# Swapping side chains on a minibinder

The starting design is a helical, 91-residue minibinder that lies across strands and loops of its target, a gamma-butyrobetaine hydroxylase-like N-terminal domain-containing protein. Every structure and outcome here is computed, with no experimental confirmation.

Target: MIAADIAGGEVSPDLTSLLLRSASGAPAVVSAERLRLACMCAHCKRARFDGRFPAQFPGIGIVAVGDLGYGLNIAFSDGHNRGIYPTSYLSELAGS

Starting design: GNFFEELFRKAENNREVARALFRSFARYLRRWPRKNRREFRREIRRAAREAKSREEVLLTFIRELRKYDPRFRRRLFSGDAFAFFYAAARQ

This is the structural model for those sequences.
């Protein structure tokens, strides 16, 4: 299991994955689709509650990542940029 | 606003997305060597013809920006990534 302490990261060259590095330096990869499906912003929470949230996001990619210190703000190729991913949540998504 | 939402609200097809992106990044791209700008434009126009969706055109645009300007890679993942992106896109 990857440690909860995320020390850095970057977007893969093809923009389909987030490459994360723990404080120990161990790498982890989370797909853009997994991140998009896991978005917990208010809009996505409402969509899930209403039964409107998509089951998949084929071809989705990451177009920008804002490092907030306590987590990441991720913008996706479908125009969605509301997702905030706390460091602990990123660790959870990167672990199996 | 949200640049990405406005982009897709205003551009109805692949060609319009590419055109809007070229306009938004015009000043940023002007700082590139002319050969690189020409090649970049050719690649994006090809992508607009071949892409299956408007979102794919945006994705290709960002991927090619990163390829032609490796310093842009740093800006995609930083504390000021959104501010930099919007400044480059002349929001």
């Amino acid at each position: 299991m990857i440690a909860a302490d995320i020390a850095g990261g970057e977007v893969s060259p093809d923009l389909t994955s987030l490459l994360l590095r723990s404080a120990s330096g161990a790498p982890a990869v989370v797909s853009a689709e997994r991140l998009r499906l896991a978005c917990m912003c208010a809009h996505c929470k409402r969509a899930r509650f209403d039964g409107r949230f998509p089951a998949q996001f084929p071809g989705i990619g990451i177009v920008a990542v804002g490092d907030l210190g306590y987590g990441l703000n991720i913008a996706f190729s479908d125009g969605h940029n509301r997702g905030i991913y706390p460091t602990s949540y990123l660790s959870e998504l990167a672990g199996s | 606003g949200n640049f990405f939402e406005e982009l897709f609200r205003k551009a109805e097809n692949n060609r319009e997305v590419a055109r809007a992106l070229f306009r938004s990044f015009a000043r940023y791209l002007r700082r590139w060597p002319r050969k690189n700008r020409r090649e970049f434009r050719r690649e994006i126009r090809r992508a607009a013809r071949e892409a299956k969706s408007r979102e794919e055109v945006l994705l290709t645009f960002i991927r090619e920006l990163r390829k032609y300007d490796p310093r842009f890679r740093r800006r995609l993942f930083s504390g000021d990534a959104f501010a930099f992106f919007y400044a480059a896109a002349r929001q």

Helices 1 and 4 gather hydrophobic side chains around target Leu15 and Val63. A loop makes backbone hydrogen bonds with target Val65 and Asp67, and helix 5 adds Phe82. Residues belong to the binder unless marked as the target's. Each step starts from the working design, the best so far.

## Step 1: Leu76 to Pro

Problem: Is this variant predicted to bind more or less tightly?

Solution: Far less tightly. Leu76 rests on target Ala64 and hydrogen-bonds to target Val65, backbone to backbone. The variant has no reliable placement. Proline is rigid and lacks a backbone NH, which may not suit this loop arrangement.

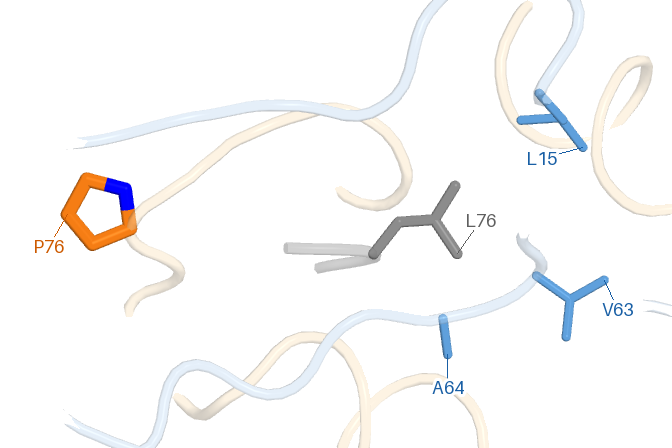
Leu76 to Pro, overlaid on the earlier pose, with the old side chain gray, the new orange, and target Leu15, Val63 and Ala64 blue. Only one of the repeated predictions is pictured each time, with dashes for its possible hydrogen bonds; the discussion ignores those that don't recur across predictions.

## Step 2: Arg73 to Lys

Problem: After this swap, is binding stronger or weaker?

Solution: Weaker, by prediction. Arginine forms a salt bridge with target Glu10, which the shorter lysine only grazes. Leu76 also loses its backbone bond, so keeping the charge seems insufficient.

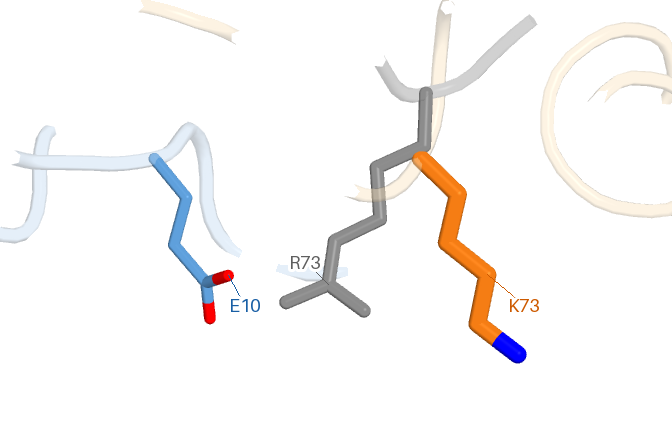
Arg73 to Lys beside target Glu10.

## Step 3: Phe4 to Leu

Problem: Does leucine favor or disfavor binding?

Solution: It disfavors predicted binding. The ring covers target Val63, Ala75 and Gly79, while leucine reaches only the last, probably being too small. Ser78 loses its backbone bonds too.

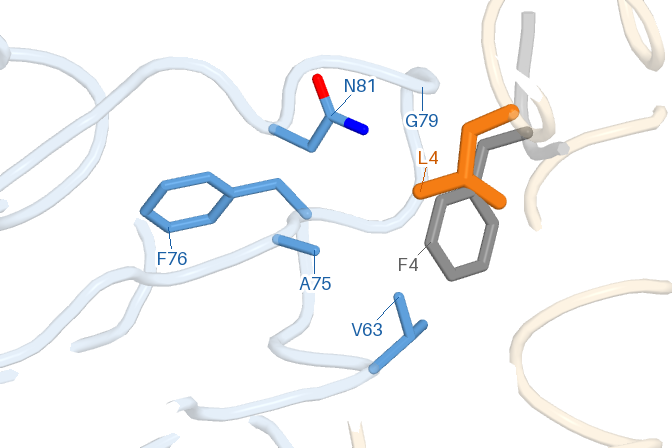
Phe4 to Leu near target Val63, Ala75 and Gly79.

## Step 4: Ile62 to Asn, Arg73 to His, Ser78 to Arg

Problem: True or false: these swaps boost affinity.

Solution: False; predicted affinity plunges. Ile62's packing against target Leu15 and Val63, Arg73's salt bridge and Ser78's backbone bonds give way to an uncertain pose. No single swap can be blamed.

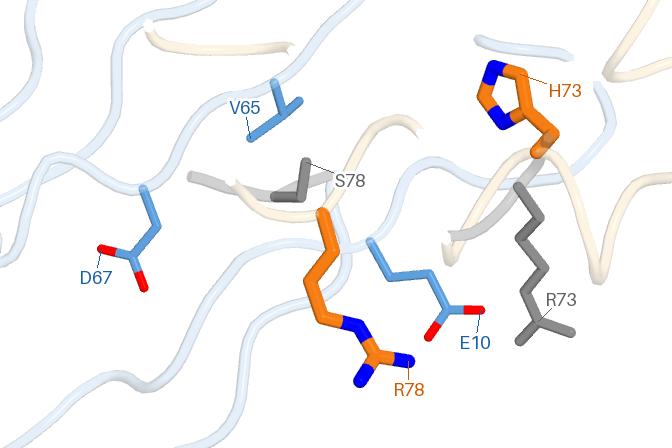
Ser78 to Arg and Arg73 to His, with target Glu10, Val65 and Asp67.

## Step 5: Phe77 to Arg

Problem: Good idea or bad idea for binding?

Solution: Bad; predicted binding drops steeply. Phe77 nestles against target Leu18, Val65 and Leu72, and the variant cannot be placed confidently. That greasy patch probably tolerates a charge poorly.

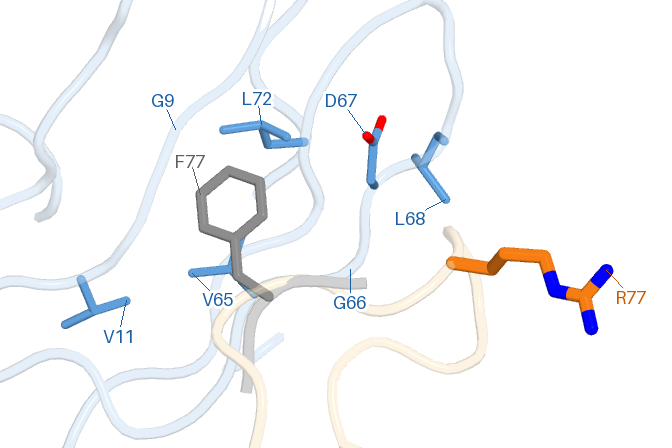
Phe77 to Arg, overlaid on the earlier pose, near target Val65 and Leu72.

## Step 6: Glu5 to Thr, Leu58 to Ile, Arg66 to Phe

Problem: Would you expect a tighter or looser hold?

Solution: Much looser, as modelled, with no dependable pose. Glu5 pairs with target Arg82, Leu58 touches target Val63, and Arg66 hydrogen-bonds to the backbone of target Val11 and Ser12. Threonine lacks the charge and phenylalanine the donors, but their effects are not separated.

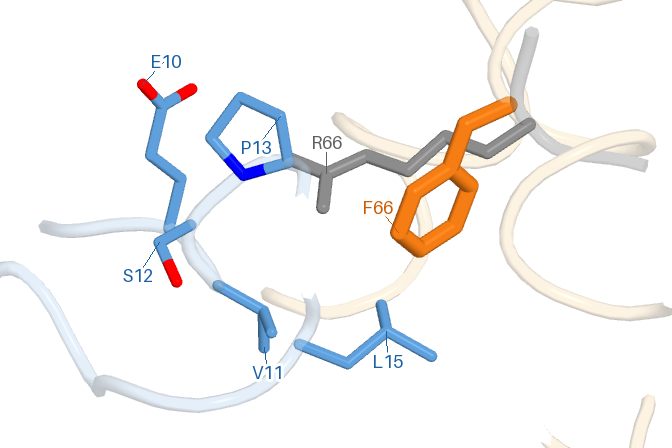
Arg66 to Phe near target Val11, Ser12 and Leu15.

## Step 7: Phe4 to Tyr, Leu59 to Trp, Arg73 to Lys

Problem: After these swaps, does binding strengthen or weaken?

Solution: It is predicted to weaken greatly, and the pose becomes uncertain. Lys73 already hurt alone. Extra bulk may also crowd Phe4's site, or Leu59's against target Leu15, Gly61 and Ser77.

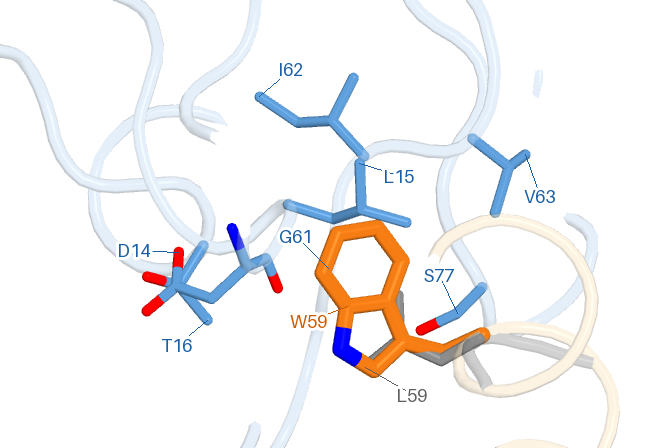
Leu59 to Trp, overlaid on the earlier pose, near target Leu15, Gly61 and Ser77.

## Step 8: Phe77 to Pro

Problem: Does proline here help or hinder binding?

Solution: It helps predicted binding and joins the working design. The aromatic packing disappears, and position 77 takes over from Leu76 in bonding to the backbone of target Val65. Arg74 gains a salt bridge with target Glu10, though Ser78 loses its bond to target Asp67. Proline may steady a different loop alignment.

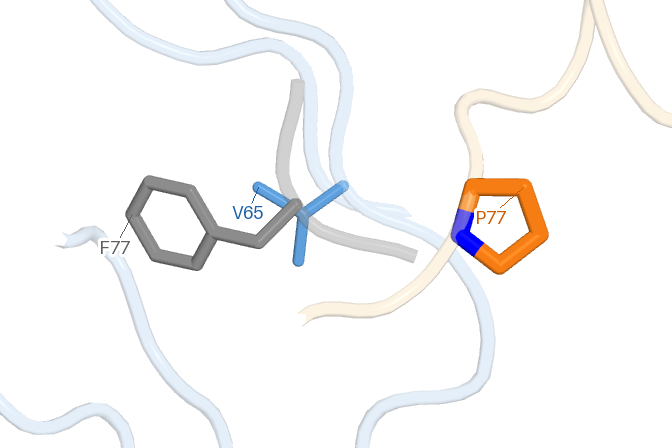
Phe77 to Pro beside target Val65, with the old binder overlaid on the new pose.

## Step 9: Leu76 to Pro

Problem: True or false: beside Pro77, this swap raises affinity.

Solution: False; computed affinity falls sharply. Leu76 now sits against target Val11, Ile62, Val63 and Ala64, whereas proline merely brushes target Val65 and Asp67. A new salt bridge from Arg75 to target Asp67 apparently cannot repay the lost packing.

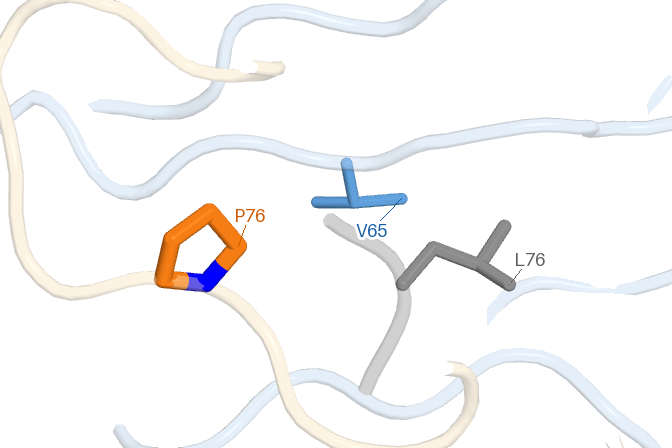
Leu76 to Pro beside target Val65, with the old binder overlaid on the new pose.

## Step 10: Phe82 to Arg

Problem: Is arginine a good or bad move here?

Solution: Bad; expected binding is far weaker. Phe82 leans on target Ala64, and the variant finds no convincing pose. This spot probably prefers a ring to a charge.

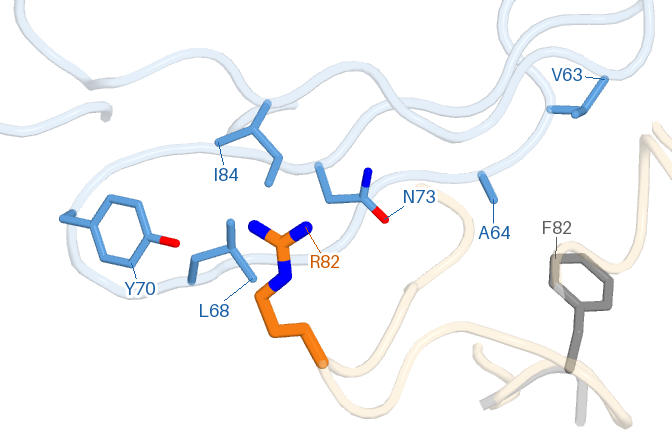
Phe82 to Arg, overlaid on the earlier pose, near target Val63 and Ala64.

## Step 11: Asn2 to Thr, Phe8 to Tyr

Problem: Does this variant bind more or less tightly than the working design?

Solution: More tightly, by prediction, and both swaps stay. Position 2 only skims target Asn81 either way. Tyr8 keeps the ring against target Asp78 and Gly79 and adds a hydrogen bond to the backbone of target Ser77. Glu55 also gains a bond to that serine. The contacts point to tyrosine, though neither swap is tested alone.

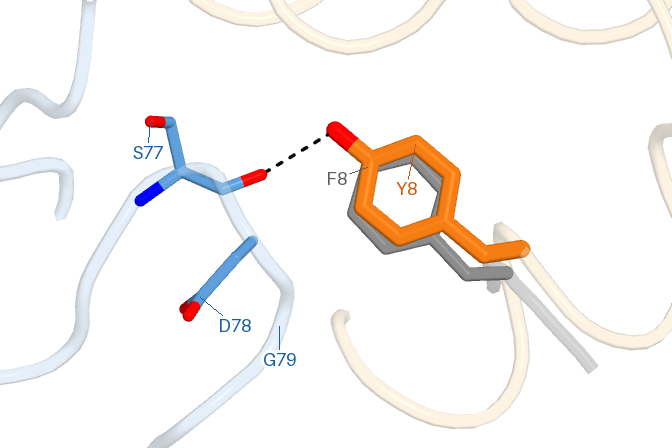
Phe8 to Tyr with target Ser77, Asp78 and Gly79.

## Step 12: Glu55 to Ser

Problem: After this swap, is the grip firmer or looser?

Solution: Far looser, as computed. Serine still touches target Ser77 but loses the hydrogen bond to it and the contact with target Asp78. It is probably too short.

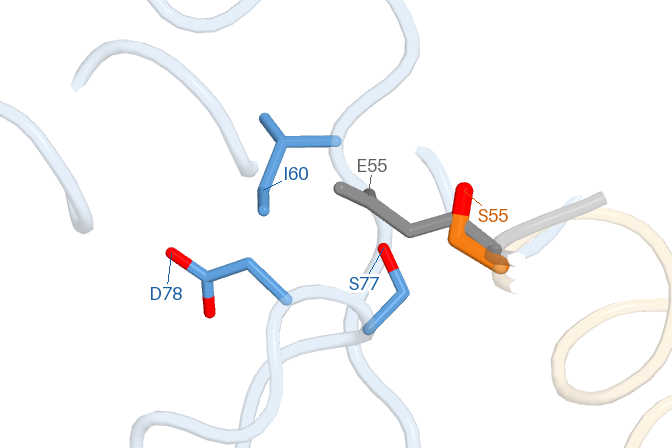
Glu55 to Ser beside target Ser77 and Asp78.

## Step 13: Thr2 to Asn, Ile62 to Thr, Leu76 to Pro

Problem: Does this trio favor or disfavor binding?

Solution: It disfavors modelled binding. Asn2 gains hydrogen bonds to target Gly79 and Asn81, and Thr62 keeps isoleucine's partners. But the pose shifts, Pro76 meets only target Gly66, and Arg74 loses its backbone bond to target Val11. The loop's losses may outweigh the gains.

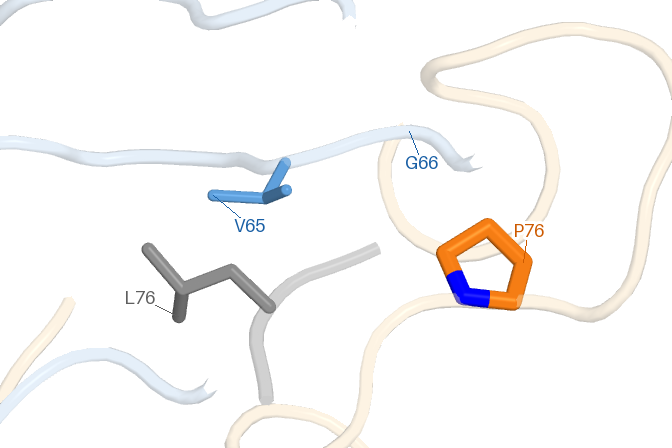
Leu76 to Pro near target Val65 and Gly66, with the old binder overlaid on the new pose.

## Step 14: Glu5 to His, Leu59 to Ser, Arg75 to Asn

Problem: True or false: this combination lifts affinity.

Solution: False; predicted affinity is far lower. No trustworthy pose emerges. Losing Glu5's salt bridge to target Arg82, Leu59's packing against target Leu15 or Arg75's contact with target Glu10 could each contribute.

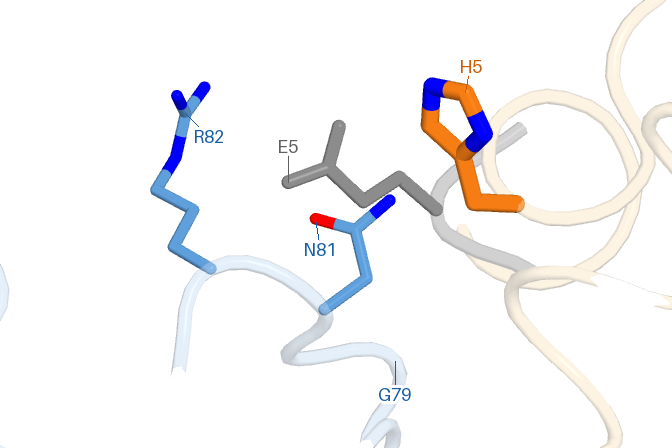
Glu5 to His, overlaid on the earlier pose, near target Asn81 and Arg82.

## Step 15: Lys10 to Arg, Glu64 to Ala, Leu76 to Pro

Problem: Good or bad for binding?

Solution: Neither; predicted binding holds about steady, and the working design stands. Positions 10 and 64 make no lasting target contact before or after. Pro76 covers much of leucine's patch, touching target Val11, Val63, Ala64 and Val65, which may explain the even trade.

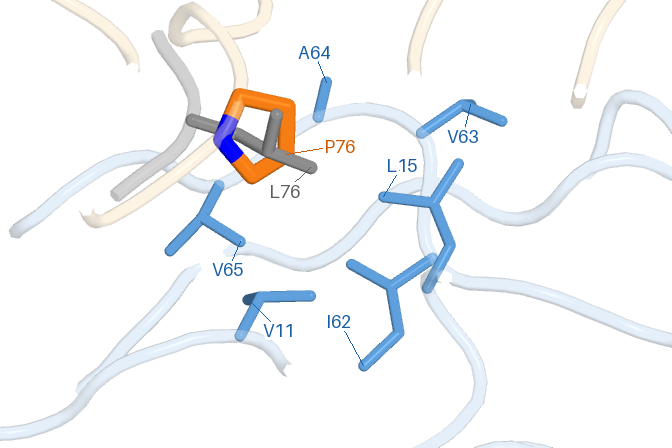
Leu76 to Pro among target Val11, Val63, Ala64 and Val65.

## Step 16: Leu76 to Pro, Gly79 to Pro, Phe82 to Tyr

Problem: Would you expect this variant to bind more or less tightly?

Solution: More tightly, as modelled, and all three swaps are kept. Pro76 retains leucine's partners and adds target Val65. Pro79 settles on target Ala64 and Val65, where glycine hardly made contact. Tyr82 stays on target Ala64 and adds a hydrogen bond to the backbone of target Val63. Stiffening and added contact may work together, but credit cannot be divided.

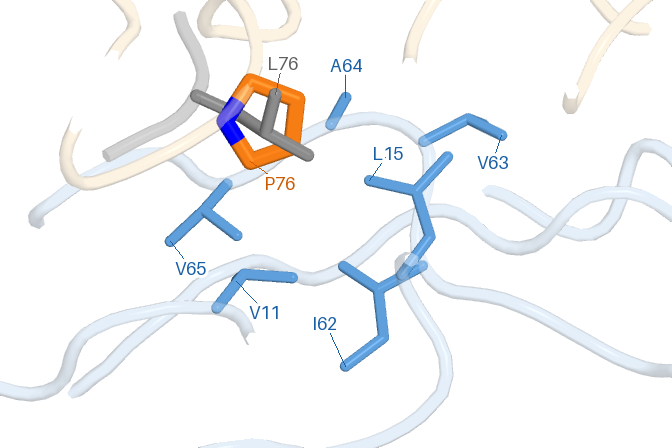
Leu76 to Pro against target Val11 and Ile62 through Val65.

## Step 17: Lys10 to Arg, Glu55 to Ser, Arg74 to Lys

Problem: After these swaps, is binding stronger or weaker?

Solution: Much weaker, by prediction. Position 10 still lacks a steady contact, and Ser55 repeats a loss that was costly alone. Lys74 touches target Glu10 but gives up the salt bridge, along with the backbone bond to target Val11, possibly adding to the damage.

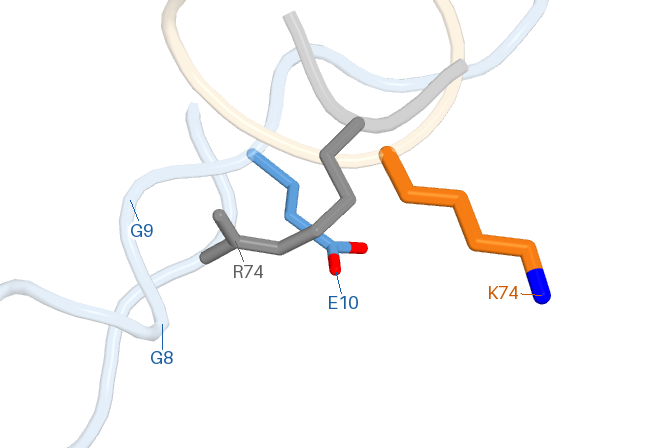
Arg74 to Lys near target Gly9 and Glu10.

## The resulting design

The best design comes from step 16 and is predicted to bind far better than the start. It carries Asn2 to Thr, Phe8 to Tyr, Leu76 to Pro, Phe77 to Pro, Gly79 to Pro and Phe82 to Tyr.

Final design: GTFFEELYRKAENNREVARALFRSFARYLRRWPRKNRREFRREIRRAAREAKSREEVLLTFIRELRKYDPRFRRRPPSPDAYAFFYAAARQ

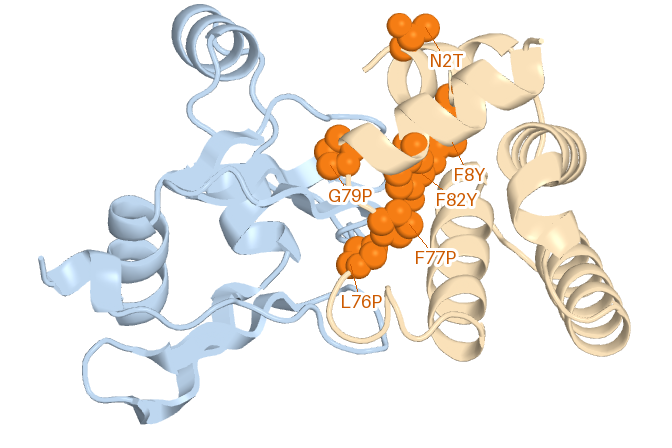
The final complex, with the target pale blue, the binder pale orange and changed side chains as orange spheres.

## What this target wants

The predictions favor a hydrophobic center, with Phe4, Leu58, Leu59 and Ile62 around target Leu15 and Val63. Long polar side chains surround it: Glu5 reaches target Arg82, Glu55 target Ser77, Arg74 target Glu10, and Arg66 the backbone of target Val11 and Ser12. Tyrosines at 8 and 82 combine ring packing with hydrogen bonds to the target's backbone.

Along the target strand at Val63 to Val65, they favor a proline-rich stretch. Pro77 helps alone, while Pro76 depends on its surroundings and is tolerated only where it preserves the hydrophobic packing.

They argue against arginine at 77 or 82, against shrinking Phe4 or Glu55, and against assuming that lysine can replace a salt-bridging arginine.